Editing a nanobody against a bacterial DUF1573 domain-containing protein

The target, numbered sequentially: MSSSAAGTIYASSNPAVVSVDREGSCTVIGSGLAVITIDNGGVRDFVTFAVDGGNPFQAIDLSDQVAIQRGSLQVESNPRVMRTHHQQVTIKNTTALPLPGPLFLEIFGLPERIITYGGNGRGRYQLTLPRDELSLAPAESVAIDLDFLNQGKAPIEYTAKVYHGRVR

The starting nanobody, also numbered sequentially rather than by an antibody scheme: QVQLVESGGGLVQAGGSLRLSCAASGYTSSIQFAGWYRQAPGKERELVAGIVWANDRTYYADSVKGRFTISRDNAKNTVYLQMNSLKPEDTAVYYCAALSPENRHGFYWGQGTQVTVSS

The predicted pose of the binder on its target:
């Protein structure tokens, strides 16, 4: 427990990334994500840190801190052509701490004959946080639409993960 | 809101080549995917080749791999299909198609251009 002369309490969600002392002084220790909670009389604020190891392209896996809900696949009704499928995916922050942006969704394991053509065209989709927010707040959700062309009869199945980082 | 006009079809001997063009106009900035489909009499329309707008990743039907090449010219909003080593089974009406998120019916389609490959 740390405190200041004004009764403010500081805590780091990951001291191995950023530590904080009783006066609120932060020290970067290692790479990763840390959220500093500033608690004054029960009023909480947060400061987020995203510390890369000198590689700005290294994404940080946040999948265990979100719920990924996949909506129903919606199918274009023309049976004479390769069908397009549309699916809204909703990502909810399930923690009590903000998740620092930028954030992206990545999908894996899509059968080869199923074409994804949104995002970067290779299964990565940059998420747009609401308005000018720099983080996804506790319990806040963001949605994204995924689009597929299904060349065959294979079911559209994939694994999804969420990362801190930018799509390249 | 997207209009597609094909050209370049015709009659060609087996082993020959044709180049199809598809000029896109209208609200073309929203295109995410474009491609060529074909339909032979009595058969379903099938994807021949496609290109993902974001990164130019291409897709080909197995029957045309190594013989057909899809490309585009972003400055002209035009998609091309270079068809080499043509076979009689390539005979079909070829359609240009484009996908855009604002079209709730899926594809925009051109009117089609006939390709006939004689033996």
């Amino acid at each position: 427990m740390s405190s200041s002369a004004a009764g403010t309490i500081y805590a780091s969600s990951n001291p191995a990334v950023v530590s904080v002392d009783r006066e609120g002084s932060c020290t970067v220790i290692g790479s990763g994500l840390a959220v500093i909670t500033i608690d004054n009389g029960g009023v909480r604020d947060f400061v987020t840190f995203a510390v890369d190891g000198g590689n700005p392209f290294q994404a940080i896996d946040l999948s265990d801190q979100v719920a990924i809900q996949r909506g129903s696949l919606q199918v274009e009704s023309n049976p004479r052509v390769m069908r397009t499928h549309h699916q809204q995916v909703t990502i909810k922050n399930t923690t009590a701490l903000p998740l620092p942006g930028p954030l992206f969704l990545e999908i894996f394991g899509l059968p080869e004959r199923i074409i994804t053509y949104g995002g970067n065209g290779r299964g990565r989709y940059q998420l747009t946080l609401p308005r000018d927010e720099l983080s996804l707040a506790p319990a806040e959700s963001v949605a994204i639409d995924l689009d597929f062309l299904n060349q065959g009869k294979a079911p559209i199945e994939y694994t999804a993960k969420v990362y801190h980082g930018r799509v390249r | 809101q997207v209009q597609l006009v094909e050209s370049g079809g015709g009659l060609v001997q087996a082993g020959g080549s044709l180049r199809l063009s598809c000029a896109a106009s209208g609200y073309t900035s929203s295109i995410q995917f474009a491609g060529w489909y074909r339909q032979a009499p009595g058969k379903e329309r099938e994807l021949v080749a496609g290109i993902v707008w974001a990164n130019d990743r291409t897709y080909y039907a197995d029957s045309v791999k190594g013989r057909f090449t899809i490309s585009r010219d972003n400055a002209k909003n035009t998609v091309y299909l270079q068809m080499n080593s043509l076979k009689p089974e390539d005979t079909a009406v070829y359609y240009c198609a484009a996908l855009s998120p604002e079209n709730r019916h899926g594809f925009y389609w051109g009117q089609g251009t006939q390709v006939t490959v004689s033996s």

Every structure and effect on binding here is a computed prediction, and none has been measured.

1. Does Phe33Ser/Leu99Gly/Phe107Ile make this binder stickier to the target? No, it is predicted to be less sticky. In the parent sequence, Phe33 in CDR1 and Leu99 and Phe107 in CDR3 together cover the target's Val81, Thr84, Ile115, Tyr117 and Leu149. Shrinking all three probably strips away too much hydrophobic surface, and no reliable complex emerges.

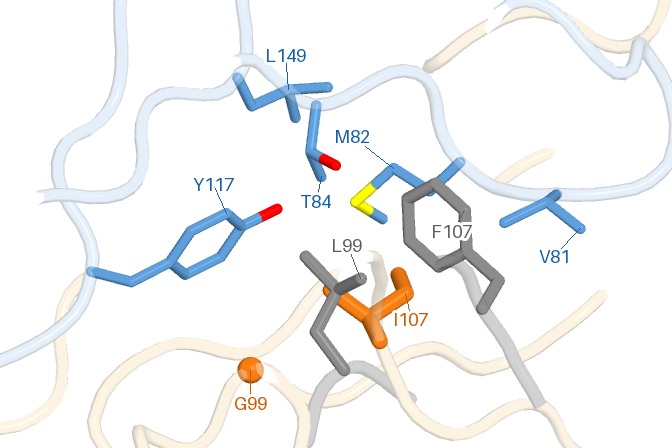
Phe107Ile and Leu99Gly near target Val81, Thr84, Tyr117 and Leu149, with old side chains gray, new ones orange and target residues blue. Here and below, any dashes link polar atoms that lie close in one sampled model; the text follows the consensus of the predictions, so the two can differ.

2. Does Val52Thr/Leu99Val confer improved recognition of the target? No, predicted recognition worsens. Val52 in CDR2 and Leu99 both rest against the target's Tyr117. The variant's position is uncertain, but threonine's hydroxyl may be a poor substitute for a methyl beside that ring.

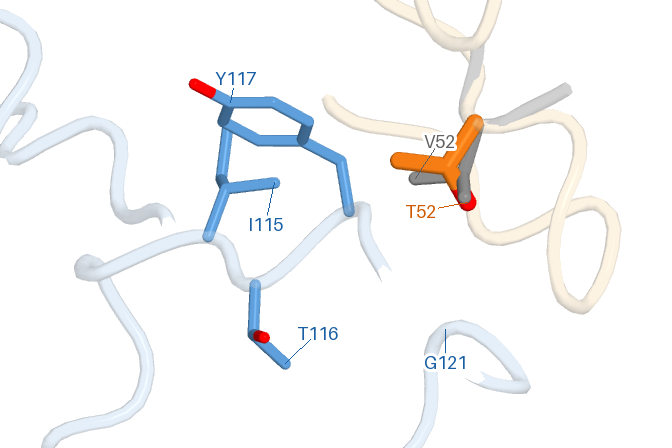
Val52Thr laid onto the parent pose, near target Ile115 and Tyr117.

3. Does the Arg104Pro variant bind the target less well than the parent sequence? Yes, less well in the prediction, with no dependable placement. Arg104 in CDR3 only grazes the target's Glu76, so contacts explain little. Proline restricts the backbone, which may not suit the loop in this sequence.

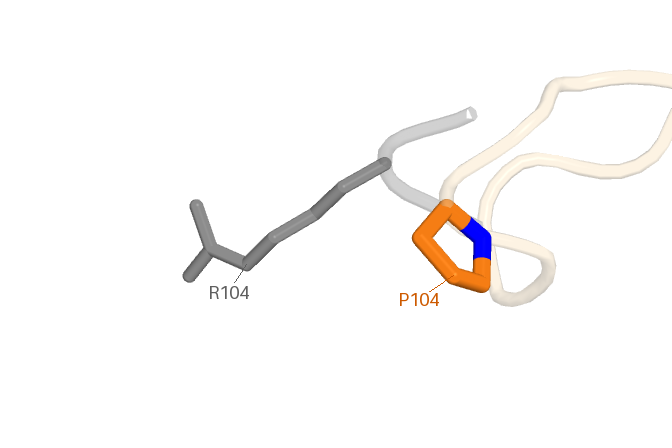
Arg104Pro, with no target residue close enough to draw.

4. Is Gln32Arg expected to make the binder stickier? No, about equally sticky. Gln32 in CDR1 lies against the target's Tyr117, whereas arginine only brushes it, and the binder's Phe33 also loses touch with that ring. These particular contacts appear dispensable, and the edit is not kept.

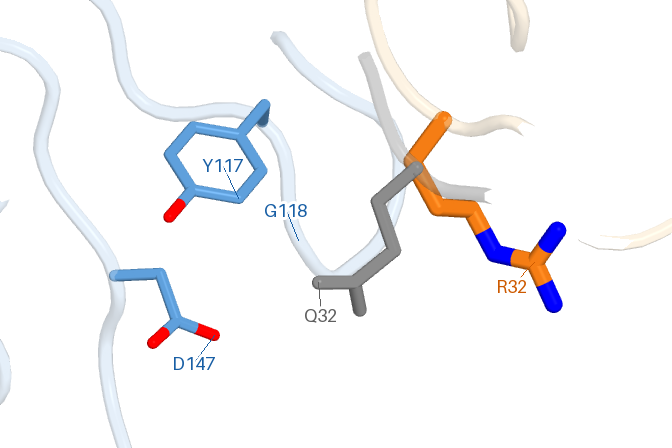
Gln32Arg near target Tyr117, Gly118 and Asp147.

5. Does Ala54Trp/Gly106Ser improve recognition? No, modelled recognition worsens, and the pose becomes uncertain. Ala54 in CDR2 sits against the target's Asn120, in a glycine-rich loop, while Gly106 in CDR3 has no lasting contact. Tryptophan may crowd that target loop, though the edits cannot be separated.

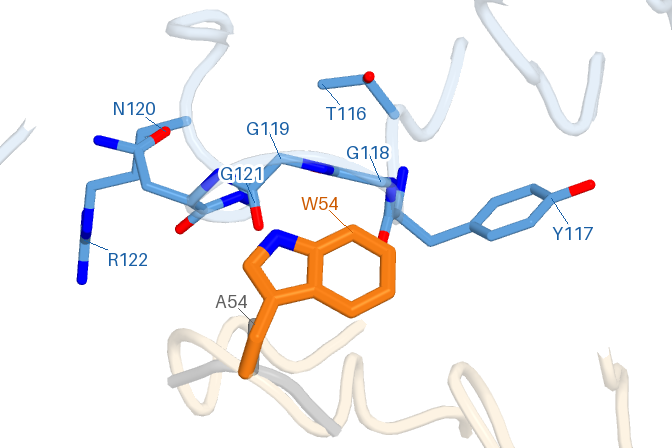
Ala54Trp laid onto the parent pose, beside the target loop from Thr116 to Arg122.

6. Does the Phe33Arg/Tyr59Asn/Gly106Ile variant bind less well? Yes, less well by prediction, with no trustworthy arrangement. Phe33 and CDR2's Tyr59 both meet the target's Ile115. Trading two rings for charged and polar groups plausibly spoils this nonpolar contact, while the part played by isoleucine at 106 is unknown.

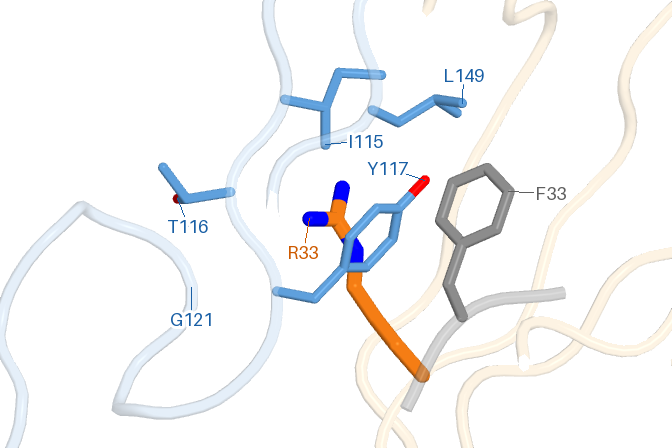
Phe33Arg near target Ile115, Tyr117 and Leu149.

7. Does Val52Ile/Tyr59Trp/Leu99Val make the binder stickier? No, it is computed to be about equally sticky, so the parent sequence stays. Ile52 adds the target's Ile115 and Gly121 to its Tyr117 contact, and Trp59 still covers Ile115. Val99 keeps the target's Tyr117 but loses Thr84, and framework Leu47 gains a backbone hydrogen bond with target Gln151. Swaps that preserve hydrophobic character seem tolerable in this combination.

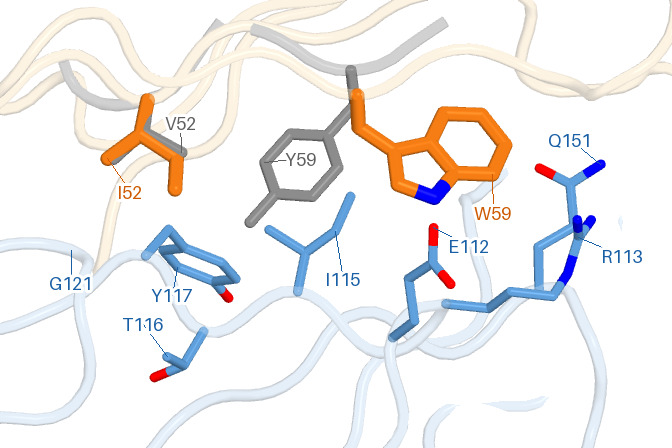
Val52Ile and Tyr59Trp near target Ile115, Tyr117 and Gly121.

8. Does Val52Thr/Tyr59Phe confer better recognition? No, recognition is predicted to worsen, with no settled pose. Phenylalanine keeps the ring that faces the target's Ile115, losing only a hydroxyl. Both variants with Thr52 fare worse, which suggests that polarity beside target Tyr117 is unwelcome, although neither isolates it.

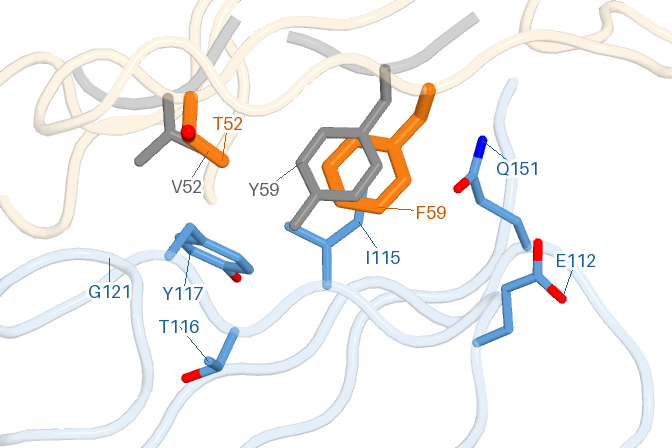
Tyr59Phe and Val52Thr near target Ile115 and Tyr117.

9. Does the Leu99Phe/His105Trp/Phe107Met variant bind less well? Yes, less well in the model, which cannot place it reliably. Leu99 and Phe107 both touch the target's Thr84, while His105 in CDR3 skims its Glu76. All three replacements are hydrophobic, so shape may matter as much as greasiness.

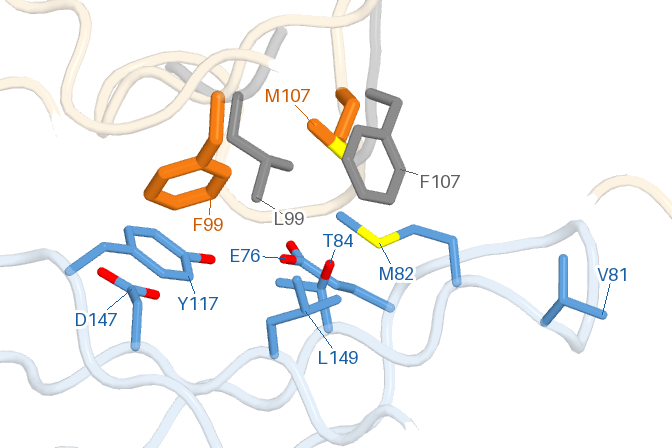
Leu99Phe and Phe107Met near target Val81, Thr84, Tyr117 and Leu149.

10. Does Ala54Lys make the binder stickier? No, it is expected to be less sticky, and its placement is doubtful. A long, charged chain replaces the methyl against the target's Asn120. Together with the tryptophan variant, this suggests limited room, and the target's Arg122 might also repel lysine.

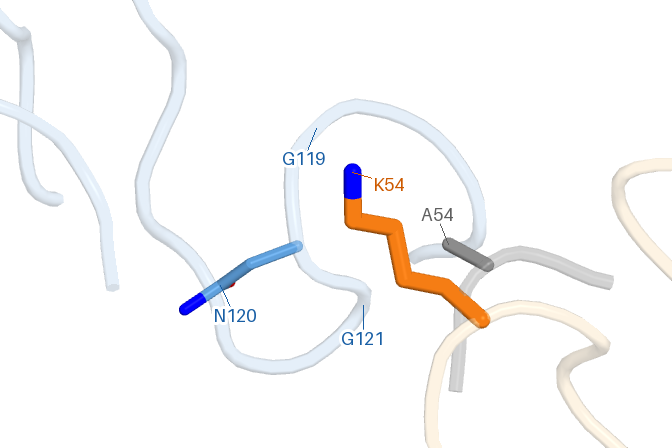
Ala54Lys beside target Gly119, Asn120 and Gly121.

11. Does Asn55Ser/Arg104Pro/His105Arg improve recognition? Yes, predicted recognition improves, and this becomes the parent sequence. In CDR2, Asn55's hydrogen bond to the target's Asn120 backbone gives way to Ser55 nestling against target Gly121 and Arg122, with hydrogen bonds to both. Where histidine hardly reached the target, Arg105 forms a salt bridge with its Asp147 and hydrogen bonds with its His86 and Tyr117. Pro104 has no stable contact, and Leu99 leaves target Thr84. Since the proline was unfavorable alone, the new polar contacts probably supply the gain.

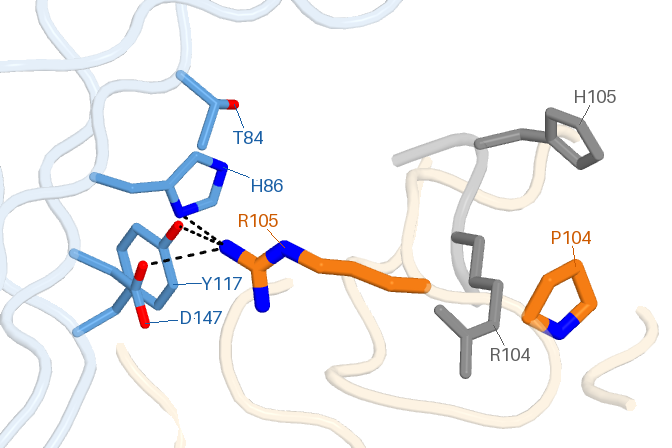
His105Arg and Arg104Pro, with the old binder laid onto the new pose, near target His86, Tyr117 and Asp147.

12. Does the Ser55Thr/Arg105Ala variant bind less well? Yes, far less well in the prediction, with no credible complex. Alanine cannot make Arg105's salt bridge to the target's Asp147, and threonine adds a methyl where serine fits closely against target Gly121. Either change could be responsible.

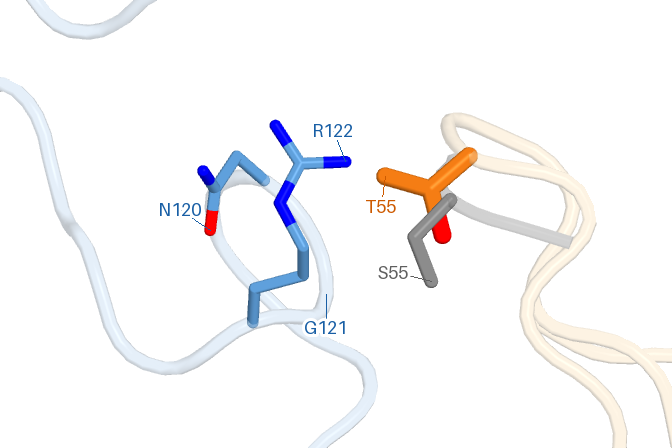
Ser55Thr beside target Asn120, Gly121 and Arg122.

13. Does Leu99Tyr make the binder stickier? No, it is predicted to be far less sticky, and no firm pose is found. Leucine lies against the target's Tyr117, where a larger, rigid ring may not fit. That reading agrees with the variant carrying Phe99 faring worse and with valine being tolerated in one combination.

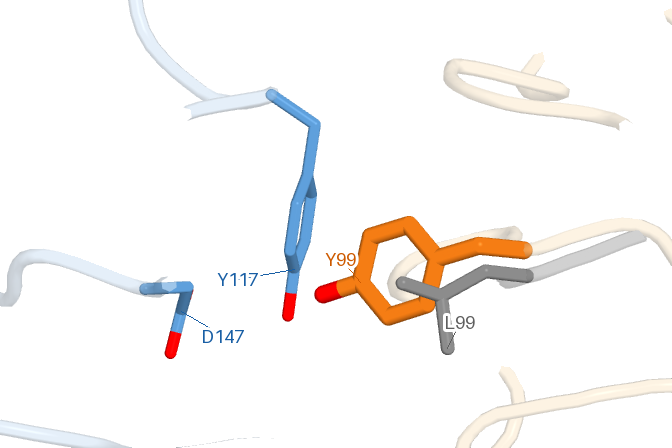
Leu99Tyr laid onto the parent pose, near target Tyr117 and Asp147.

14. Does Gly106Tyr confer improved recognition? Yes, computed recognition improves, and the edit is carried forward. Glycine had no regular partner, but tyrosine leans on the target's Glu76 and hydrogen-bonds to it. Arg105 now touches that glutamate too, and new backbone hydrogen bonds link Pro104 to target Tyr117 and Arg105 to target Thr84. The ring may help seat the whole loop.

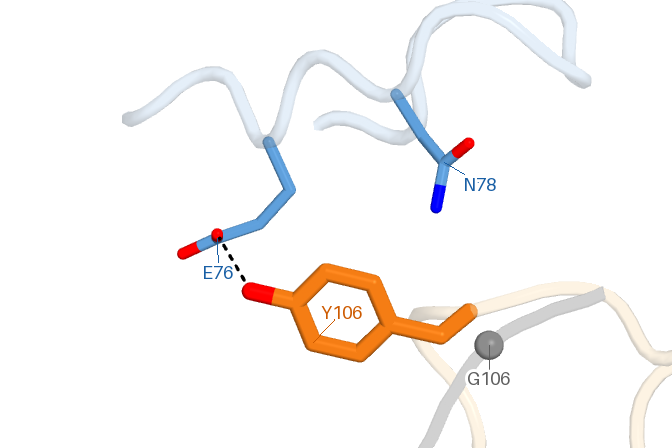
Gly106Tyr near target Glu76 and Asn78.

15. Does the Trp53Phe/Pro101Arg variant bind less well? No, it is predicted to bind better, and both edits join the parent sequence. Neither position 53 in CDR2 nor 101 in CDR3 touches the target consistently, before or after. The contacts therefore do not explain the gain, and neither edit can be credited alone.

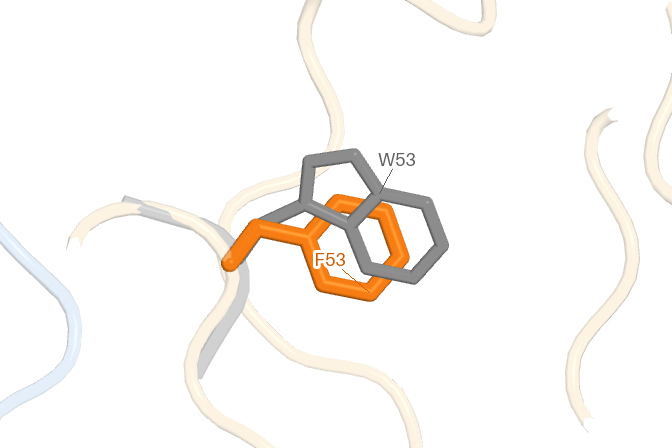
Trp53Phe, with no target residue close enough to draw.

16. Does Tyr106Thr/Phe107Pro make the binder stickier? No, about equally sticky in the model, so the parent sequence stands. Thr106 gives up the target's Glu76. Phe107, by now against target Met82 and Leu149, becomes a proline touching only Met82, which the binder's Leu99 also reaches. Framework Arg45 approaches the like-charged target Arg80. The two rings seem replaceable here, perhaps because proline helps hold the loop's shape.

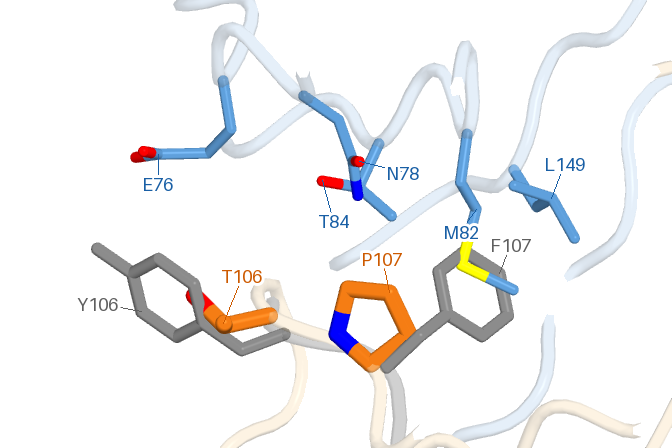
Phe107Pro and Tyr106Thr near target Glu76, Met82 and Leu149.

17. Does Asn103Arg improve recognition? No, predicted recognition worsens. Asn103 in CDR3 has no persistent contact, whereas arginine forms salt bridges with the target's Glu76, Asp145 and Asp147 and hydrogen-bonds to its His86. Framework Lys65 also pairs with target Glu112. However, Pro104 and Arg105 lose their backbone hydrogen bonds to target Tyr117 and Thr84, and Pro104 leaves Asp147. Arg105 already serves both aspartates, so a second arginine may unseat the loop while competing for them.

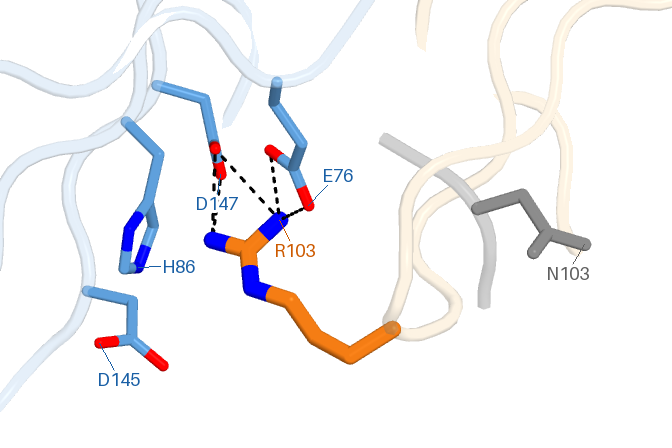
Asn103Arg, with the old binder laid onto the new pose, near target Glu76, His86, Asp145 and Asp147.

18. Does the Arg105Ser/Phe107Val variant bind less well? Yes, far less well by prediction. Ser105 merely touches the target's Glu76, giving up the links to its Thr84, His86, Asp145 and Asp147. Val107 keeps target Met82 but loses Leu149, and Tyr106 lets go of Glu76. Similar losses at 106 and 107 were tolerated in variant 16, so removing the arginine is the likelier cause.

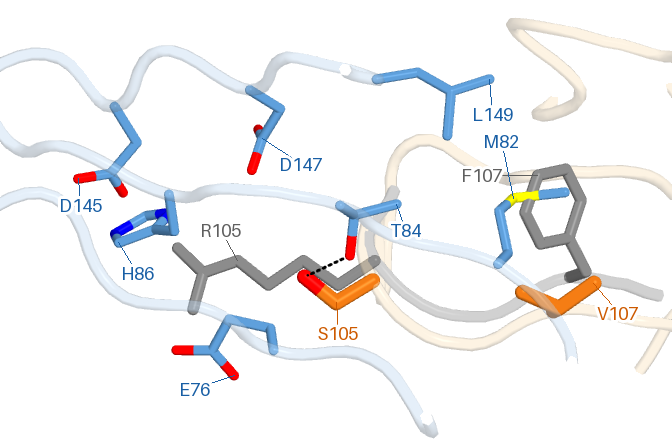
Arg105Ser and Phe107Val near target Met82, His86, Asp145, Asp147 and Leu149.

The best design overall is variant 15, which carries Trp53Phe/Asn55Ser/Pro101Arg/Arg104Pro/His105Arg/Gly106Tyr. It has a confidently modelled interface and is predicted to bind far better than the start.

Its sequence: QVQLVESGGGLVQAGGSLRLSCAASGYTSSIQFAGWYRQAPGKERELVAGIVFASDRTYYADSVKGRFTISRDNAKNTVYLQMNSLKPEDTAVYYCAALSRENPRYFYWGQGTQVTVSS

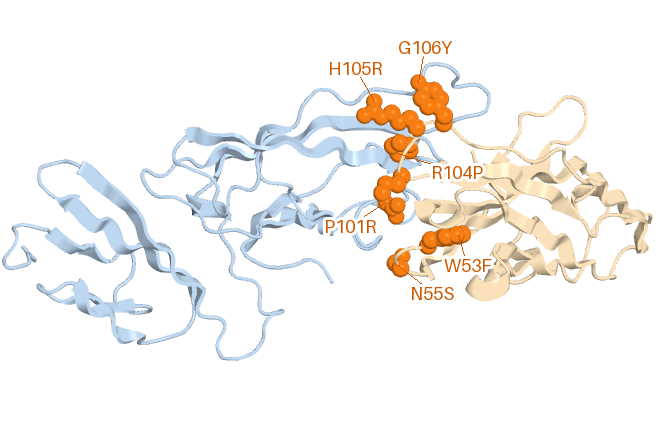
The final complex, with the target pale blue, the binder pale orange and side chains that differ from the start as orange spheres.

What, then, does this target want? The predictions favor hydrophobic cover for its Ile115, Tyr117 and Leu149, supplied by phenylalanine at binder position 33, modest aliphatic side chains at 52 and 99, and an aromatic ring at 59. Against its Asn120 to Arg122 loop, they favor small residues, alanine at 54 and serine at 55. For its Asp145 and Asp147, they favor arginine at 105, in a CDR3 held by backbone hydrogen bonds to target Thr84 and Tyr117. Tyrosine at 106 facing target Glu76 helps, though it and Phe107 can be exchanged together for threonine and proline.

The predictions disfavor a ring at 99, bulk at 54 and a second arginine at 103. On the evidence of combined edits, they also disfavor polar residues at 33 or 52 and, most strongly, losing Arg105.